# Side-chain replacements in a minibinder against a Bacteroidota sorting domain protein

The target was the secretion system C-terminal sorting domain-containing protein from Bacteroidota.

Target sequence: MIKKLLCVMLFLLSYGWTEAQQIATTTDNPLPLEEQLSFYPNPAKEEVQLTNTTGDLVECTVFNILGDKVVSKSLASVQTDLSLEHVPSGVYIVAFYYKGQTITERLIKE

Starting binder sequence: SDEDEEEFLPVALFFLRRNSPRQARRFRRLLRRYLRLRRNGGSRRQRRRVFRPAIAILEAELAA

Backbone model:
């Protein structure tokens, strides 16, 4: 009886301490969302490759600086091609939307 | 379109917060005014007078 209660208490104390350390580690580890959602090349000419290694569907939208949506694409695959052939040269913002999070990056179209 | 602007302005703010917190605060004040004008039936001209300075902040940061 006492041995089991002591083990439970030691486990709970250890669990609470470990949980705090794991939370800190988890926030920086092991695959930051920015590493799972990317595109290349940048600067881009006529096409970019969109990378999605999250294992889930991710929405991607490209905006010009006036707030117009230039392209929208659902990323269901690890690699998705996105044509920029009819996109004017300039600077754009790429937004990835995943589970309530937003990742943004500058895109330069030559 | 109004829908594109509604989606874009938070995205632009998120980008600015990551890159320039001071410019992000300026942008947010303009965004709040824009949304208030939209909610209160402000004209397109009134909204544009707020929207254009906000975009100028973003453009300057993107060029840097």

All structures and binding outcomes here were estimated by computation, and none was measured.

## Tryptophan in place of Phe15, lysine in place of Arg18

Both replacements lay in the binder's first helix. Phe15 had rested against target Thr104, while Arg18 had hydrogen-bonded to that threonine's backbone and formed a salt bridge with target Glu105. Adding the pair to the binder was predicted to make binding much tighter, and this variant became the best design so far.

Trp15 reached across target Thr104, Glu105 and Arg106, and Lys18 kept the arginine's interactions. Binder Ala64 gained a backbone hydrogen bond to target Arg106, while binder Glu7 lost its packing against target Lys69 but kept their salt bridge. The larger indole ring plausibly covered more of the strand, though this variant alone could not separate the replacements.

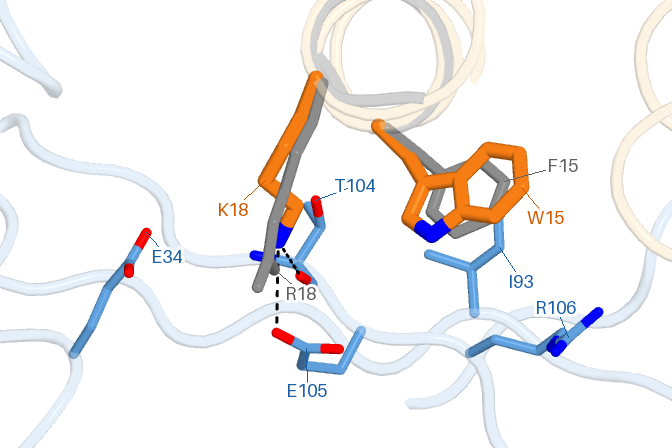
Tryptophan in place of Phe15 and lysine in place of Arg18 near target Thr104, Glu105 and Arg106, with the old binder laid onto the new pose, old side chains gray, new ones orange and target residues blue. Dashes in these pictures mark polar contacts in a single prediction; the description keeps to bonds found in a majority of the models.

## Alanine in place of Gly42

Gly42 sat in a binder loop and had no stable contact with the target. With alanine there, predicted binding was maintained, and the replacement was not kept. Ala42 made no lasting contact either. The hydrogen bond from binder Ala64 to target Arg106 disappeared, which suggested that it contributed little.

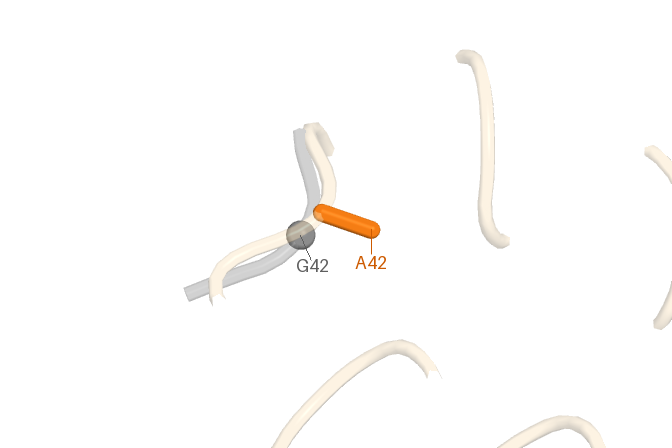
Alanine in place of Gly42, with no target residue near enough to draw.

## Asparagine in place of Glu5, leucine in place of Phe8

In the binder's first helix, Glu5 had only grazed target Gly67, whereas Phe8 had nestled among target Phe63, Ile65, Leu66, Gly67 and Ile93. Following these replacements, the modelled complex showed severely impaired binding, and both were dropped.

Asn5 brushed target Leu66, Gly67 and Asp68, and Leu8 no longer reached Leu66 or Ile93. Leucine probably filled this hydrophobic patch less completely than the aromatic ring, although Asn5 may have shared the blame.

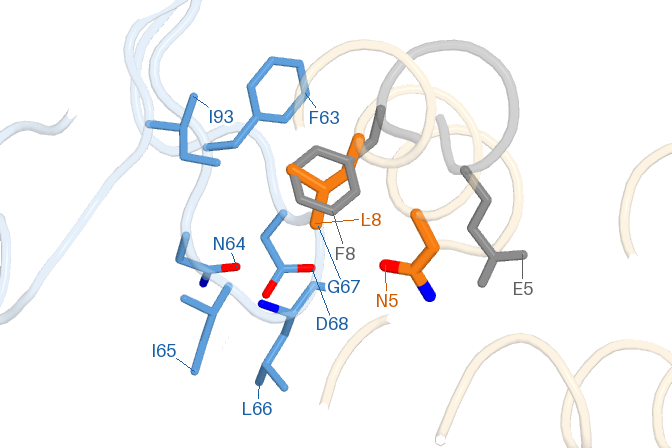
Leucine in place of Phe8 and asparagine in place of Glu5 near target Phe63 through Asp68 and Ile93, with the old binder laid onto the new pose.

## Threonine in place of Lys18

Binder Lys18 had bonded to the backbone of target Thr104 and paired with target Glu105. For threonine at this position, binding was expected to fall sharply, so lysine stayed. Thr18 held no steady contact, presumably because it was too short to reach the strand and had no charge to offer the glutamate.

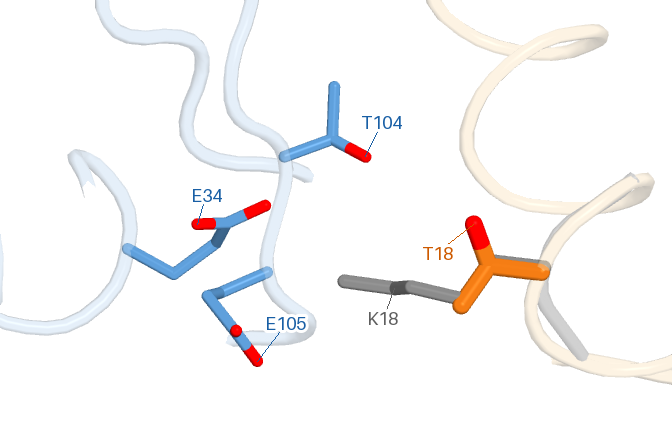
Threonine in place of Lys18 near target Glu34, Thr104 and Glu105.

## Threonine in place of Ser1

Ser1, at the binder's amino terminus, had lightly touched target Asp68. In the threonine variant, the predicted interaction was weakened, and serine was retained. Thr1 had no persistent partner, but losing so faint a contact did not readily explain the result.

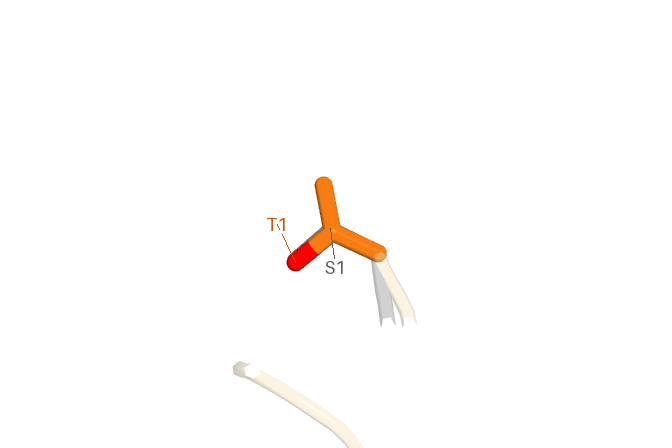
Threonine in place of Ser1, with no target residue near enough to draw.

## Glutamate in place of Leu13

Leu13 lay in the binder's first helix without steadily engaging the target. Glutamate there was predicted to make it bind the target no differently, and was not carried forward. Glu13 also found no regular partner, which probably explained why a new charge was tolerated.

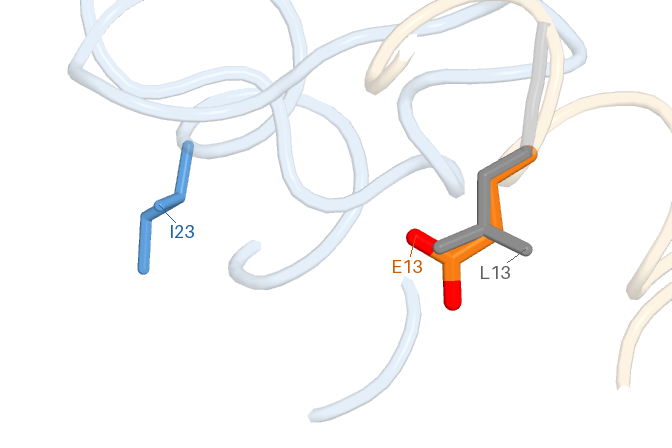
Glutamate in place of Leu13 near target Ile23.

## Arginine in place of Lys18

This replacement restored the starting residue where binder Lys18 had engaged target Thr104 and Glu105. Putting arginine back was expected to leave binding about the same, and the best design so far kept lysine.

Arg18 made the same hydrogen bond and salt bridge, so either long, positive side chain appeared to serve. Because this variant differed from the start only by Trp15, it pointed to tryptophan as the source of the earlier gain.

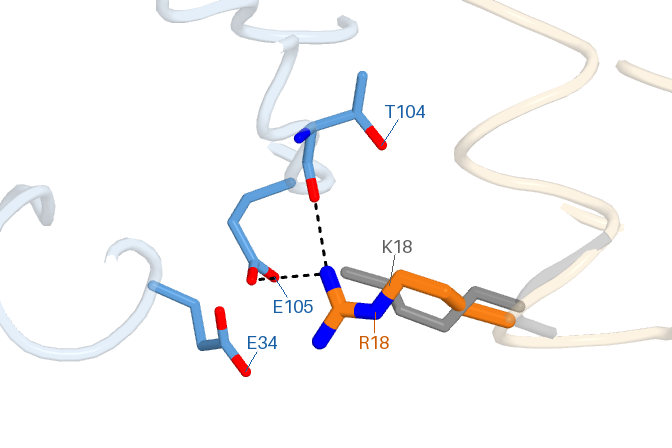
Arginine in place of Lys18 near target Glu34, Thr104 and Glu105.

## Glutamine in place of Arg32

Arg32, in the binder's second helix, had no lasting contact with the target. With glutamine substituted, computed binding was maintained, and arginine stayed. Gln32 was equally unengaged, suggesting that the interface did not need a positive charge here.

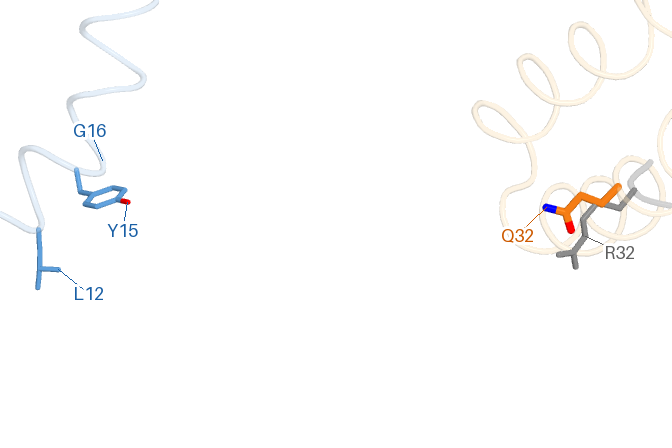
Glutamine in place of Arg32 near target Leu12, Tyr15 and Gly16.

## Phenylalanine in place of Arg32

The same unengaged binder arginine was exchanged for an aromatic residue. Following this replacement, the modelled complex showed essentially unchanged binding, and the best design so far stood. Phe32 formed no stable contact, so its ring apparently found no hydrophobic surface to settle on.

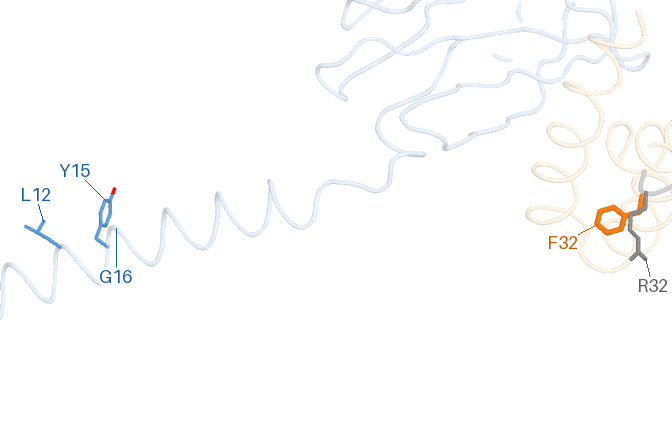
Phenylalanine in place of Arg32 near target Leu12, Tyr15 and Gly16.

## Glycine in place of Asp4, isoleucine in place of Phe51

Asp4, in the binder's first helix, had leaned on target Lys69, and Phe51, in its third, had skimmed target Leu66. For this pair, binding was expected to fall, and neither was kept.

Gly4 only grazed target Gly67, and Ile51 had no steady contact. Glycine may have loosened the start of the helix, or the missing ring may have mattered; the effects could not be separated.

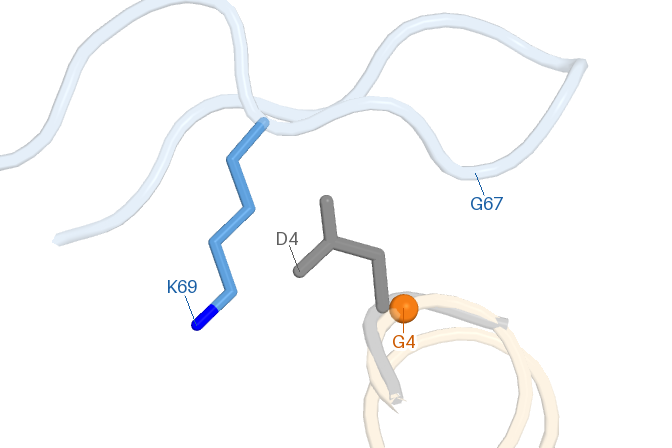
Glycine in place of Asp4 near target Gly67 and Lys69.

## Proline in place of Phe14, isoleucine in place of Arg32

Phe14, in the binder's first helix, had lain against target Thr102 and Thr104, while binder Arg32 had no regular partner. In this variant, the predicted interaction was greatly weakened, and both replacements were discarded.

Pro14 scarcely reached the threonines, and Ile32 remained unengaged. Binder Asp4, Phe8 and Val11 lost contact with target Lys69, Leu66 and Ala95, respectively. Proline lacks the backbone hydrogen that a helix relies on and probably distorted this one. It was the likelier cause, since position 32 had tolerated other replacements.

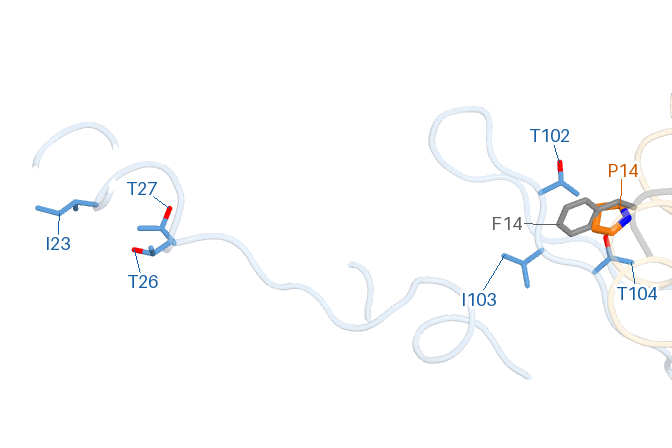
Proline in place of Phe14 near target Thr102, Ile103 and Thr104.

## Isoleucine in place of Phe8

Binder Phe8 had spanned target Phe63, Ile93 and the loop from Ile65 to Gly67. Isoleucine was predicted to make the design bind far worse, so phenylalanine stayed.

Ile8 touched only target Phe63 and Gly67, and binder Glu7 took over from Asp4 in lying against target Lys69. As in the leucine variant, a smaller aliphatic side chain seemed unable to cover the patch, and here no second replacement clouded the result.

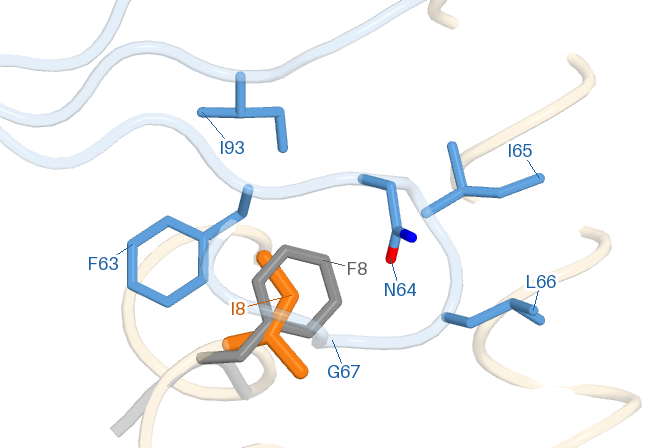
Isoleucine in place of Phe8 near target Phe63, Ile65, Leu66, Gly67 and Ile93.

## Methionine in place of Lys18, asparagine in place of Arg28

Binder Lys18 had held target Thr104 and Glu105, whereas Arg28, in the second helix, had no stable contact. Adding these replacements was predicted to make binding weaker, and they were set aside.

Neither new residue engaged the target steadily. Methionine has roughly lysine's length without its charged amino group, so reach alone was probably insufficient, although an effect of Asn28 could not be excluded.

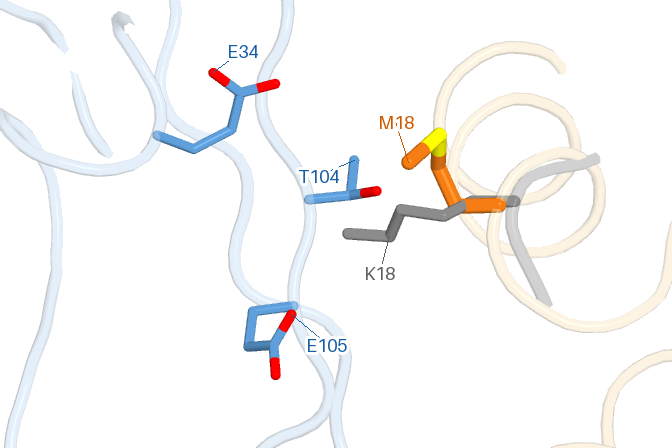
Methionine in place of Lys18 near target Glu34, Thr104 and Glu105.

## Valine in place of Ile55, glutamate in place of Leu62

In the binder's third helix, Ile55 had touched target Ile65. Leu62 had sat against target Val91, Ile93 and Arg106, with a backbone hydrogen bond to that arginine. With both replacements applied, predicted binding was greatly reduced, and neither was kept.

The binder could not be placed reliably on the target, so its new contacts were unknown. A carboxylate on the hydrophobic valine and isoleucine was a plausible cause, though the shorter Val55 may have contributed.

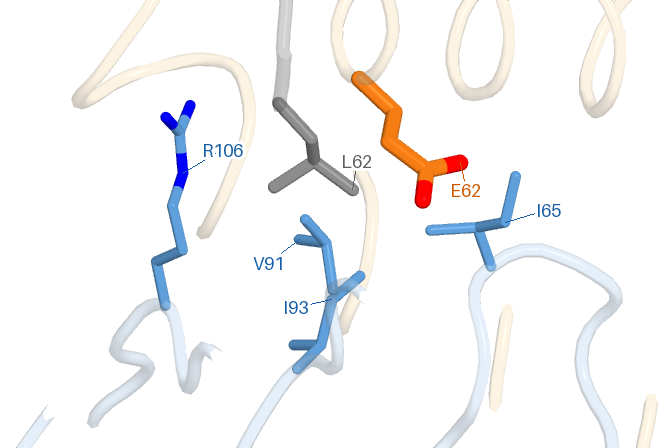
Glutamate in place of Leu62 near target Ile65, Val91, Ile93 and Arg106.

## Lysine in place of Arg17, methionine in place of Leu62

Arg17, in the binder's first helix, had no lasting contact, while binder Leu62 had met target Val91, Ile93 and Arg106. Following these replacements, the modelled complex showed impaired binding, and both were dropped.

Lys17 stayed unengaged and Met62 kept the leucine's contacts, but binder Phe8 lost touch with target Leu66. Flexible methionine may have fitted less snugly, although the contacts explained little and neither replacement was tested alone.

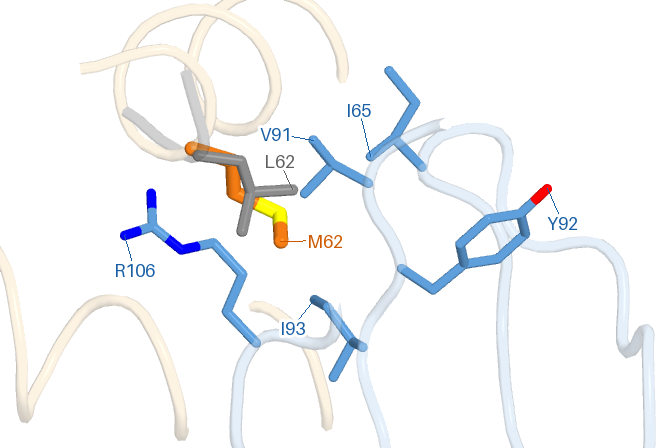
Methionine in place of Leu62 near target Val91, Ile93 and Arg106.

## Methionine in place of Glu7

Glu7, in the binder's first helix, had rested on target Phe63, formed a salt bridge with target Lys69 and hydrogen-bonded to target Tyr97. For methionine here, binding was expected to fall steeply, so glutamate stayed.

Met7 lay against Phe63 and Lys69 but made neither polar interaction, and binder Asp4 lost its contact with Lys69. Nonpolar packing apparently could not make up for the carboxylate.

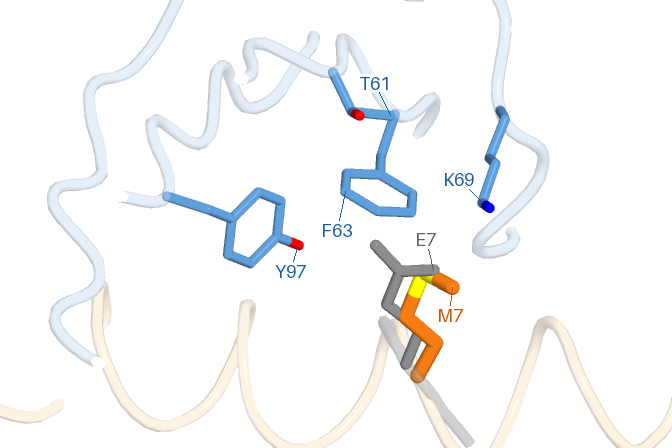
Methionine in place of Glu7 near target Phe63, Lys69 and Tyr97.

## Isoleucine in place of Phe14

Binder Phe14 had covered target Thr102 and Thr104. In the isoleucine variant, the predicted interaction was strengthened, and it became the best design so far.

Ile14 touched the same threonines, while binder Asp4 lost contact with target Lys69, so the contacts did not account for the gain. A compact, branched side chain may have fitted the threonines more neatly while, unlike proline, preserving the helix.

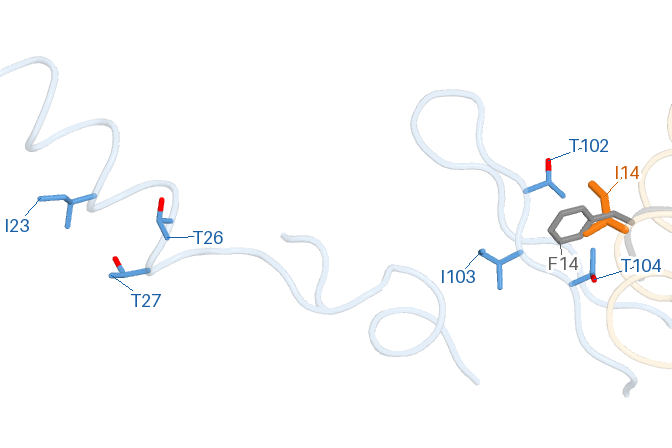
Isoleucine in place of Phe14 near target Thr102, Ile103 and Thr104.

## Isoleucine, tryptophan and lysine in place of Phe14, Phe15 and Arg18

The best design overall carried these three replacements. It was predicted to bind far better than the start, with a confidently modelled interface.

Final binder sequence: SDEDEEEFLPVALIWLRKNSPRQARRFRRLLRRYLRLRRNGGSRRQRRRVFRPAIAILEAELAA

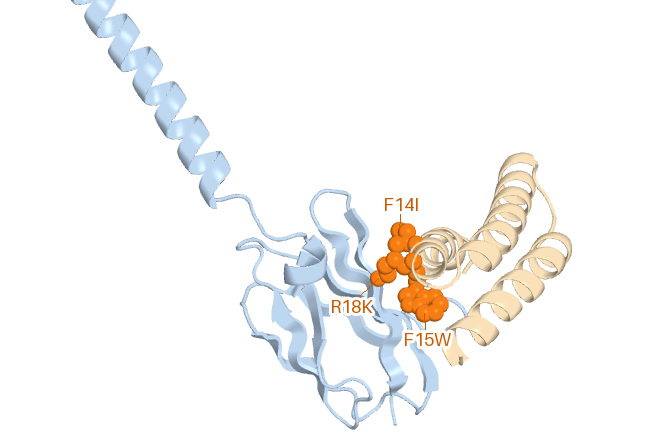
The whole final complex, with the target pale blue, the binder pale orange and the side chains that differ from the start as orange spheres.

Along the binder's first helix, the predictions favored glutamate at position 7 for target Lys69 and Tyr97, and phenylalanine at 8 for the patch around target Phe63, Ile65 and Ile93. They preferred isoleucine at 14 against target Thr102 and Thr104, tryptophan at 15 along target Thr104 to Arg106, and lysine or arginine at 18 for target Glu105 and the Thr104 backbone. In the third helix, they favored keeping leucine at 62 on target Val91 and Ile93, though that evidence came only from paired replacements. Binder Val11, Leu58 and Glu59 also lined the interface but were never varied.

The predictions argued against smaller aliphatic residues at binder position 8 and uncharged ones at 7 or 18, and probably against proline within the first helix or a negative charge at 62. Replacements at 13, 32 and 42, which lacked steady contacts, made little difference, although the result at Ser1 showed that a peripheral position could still matter.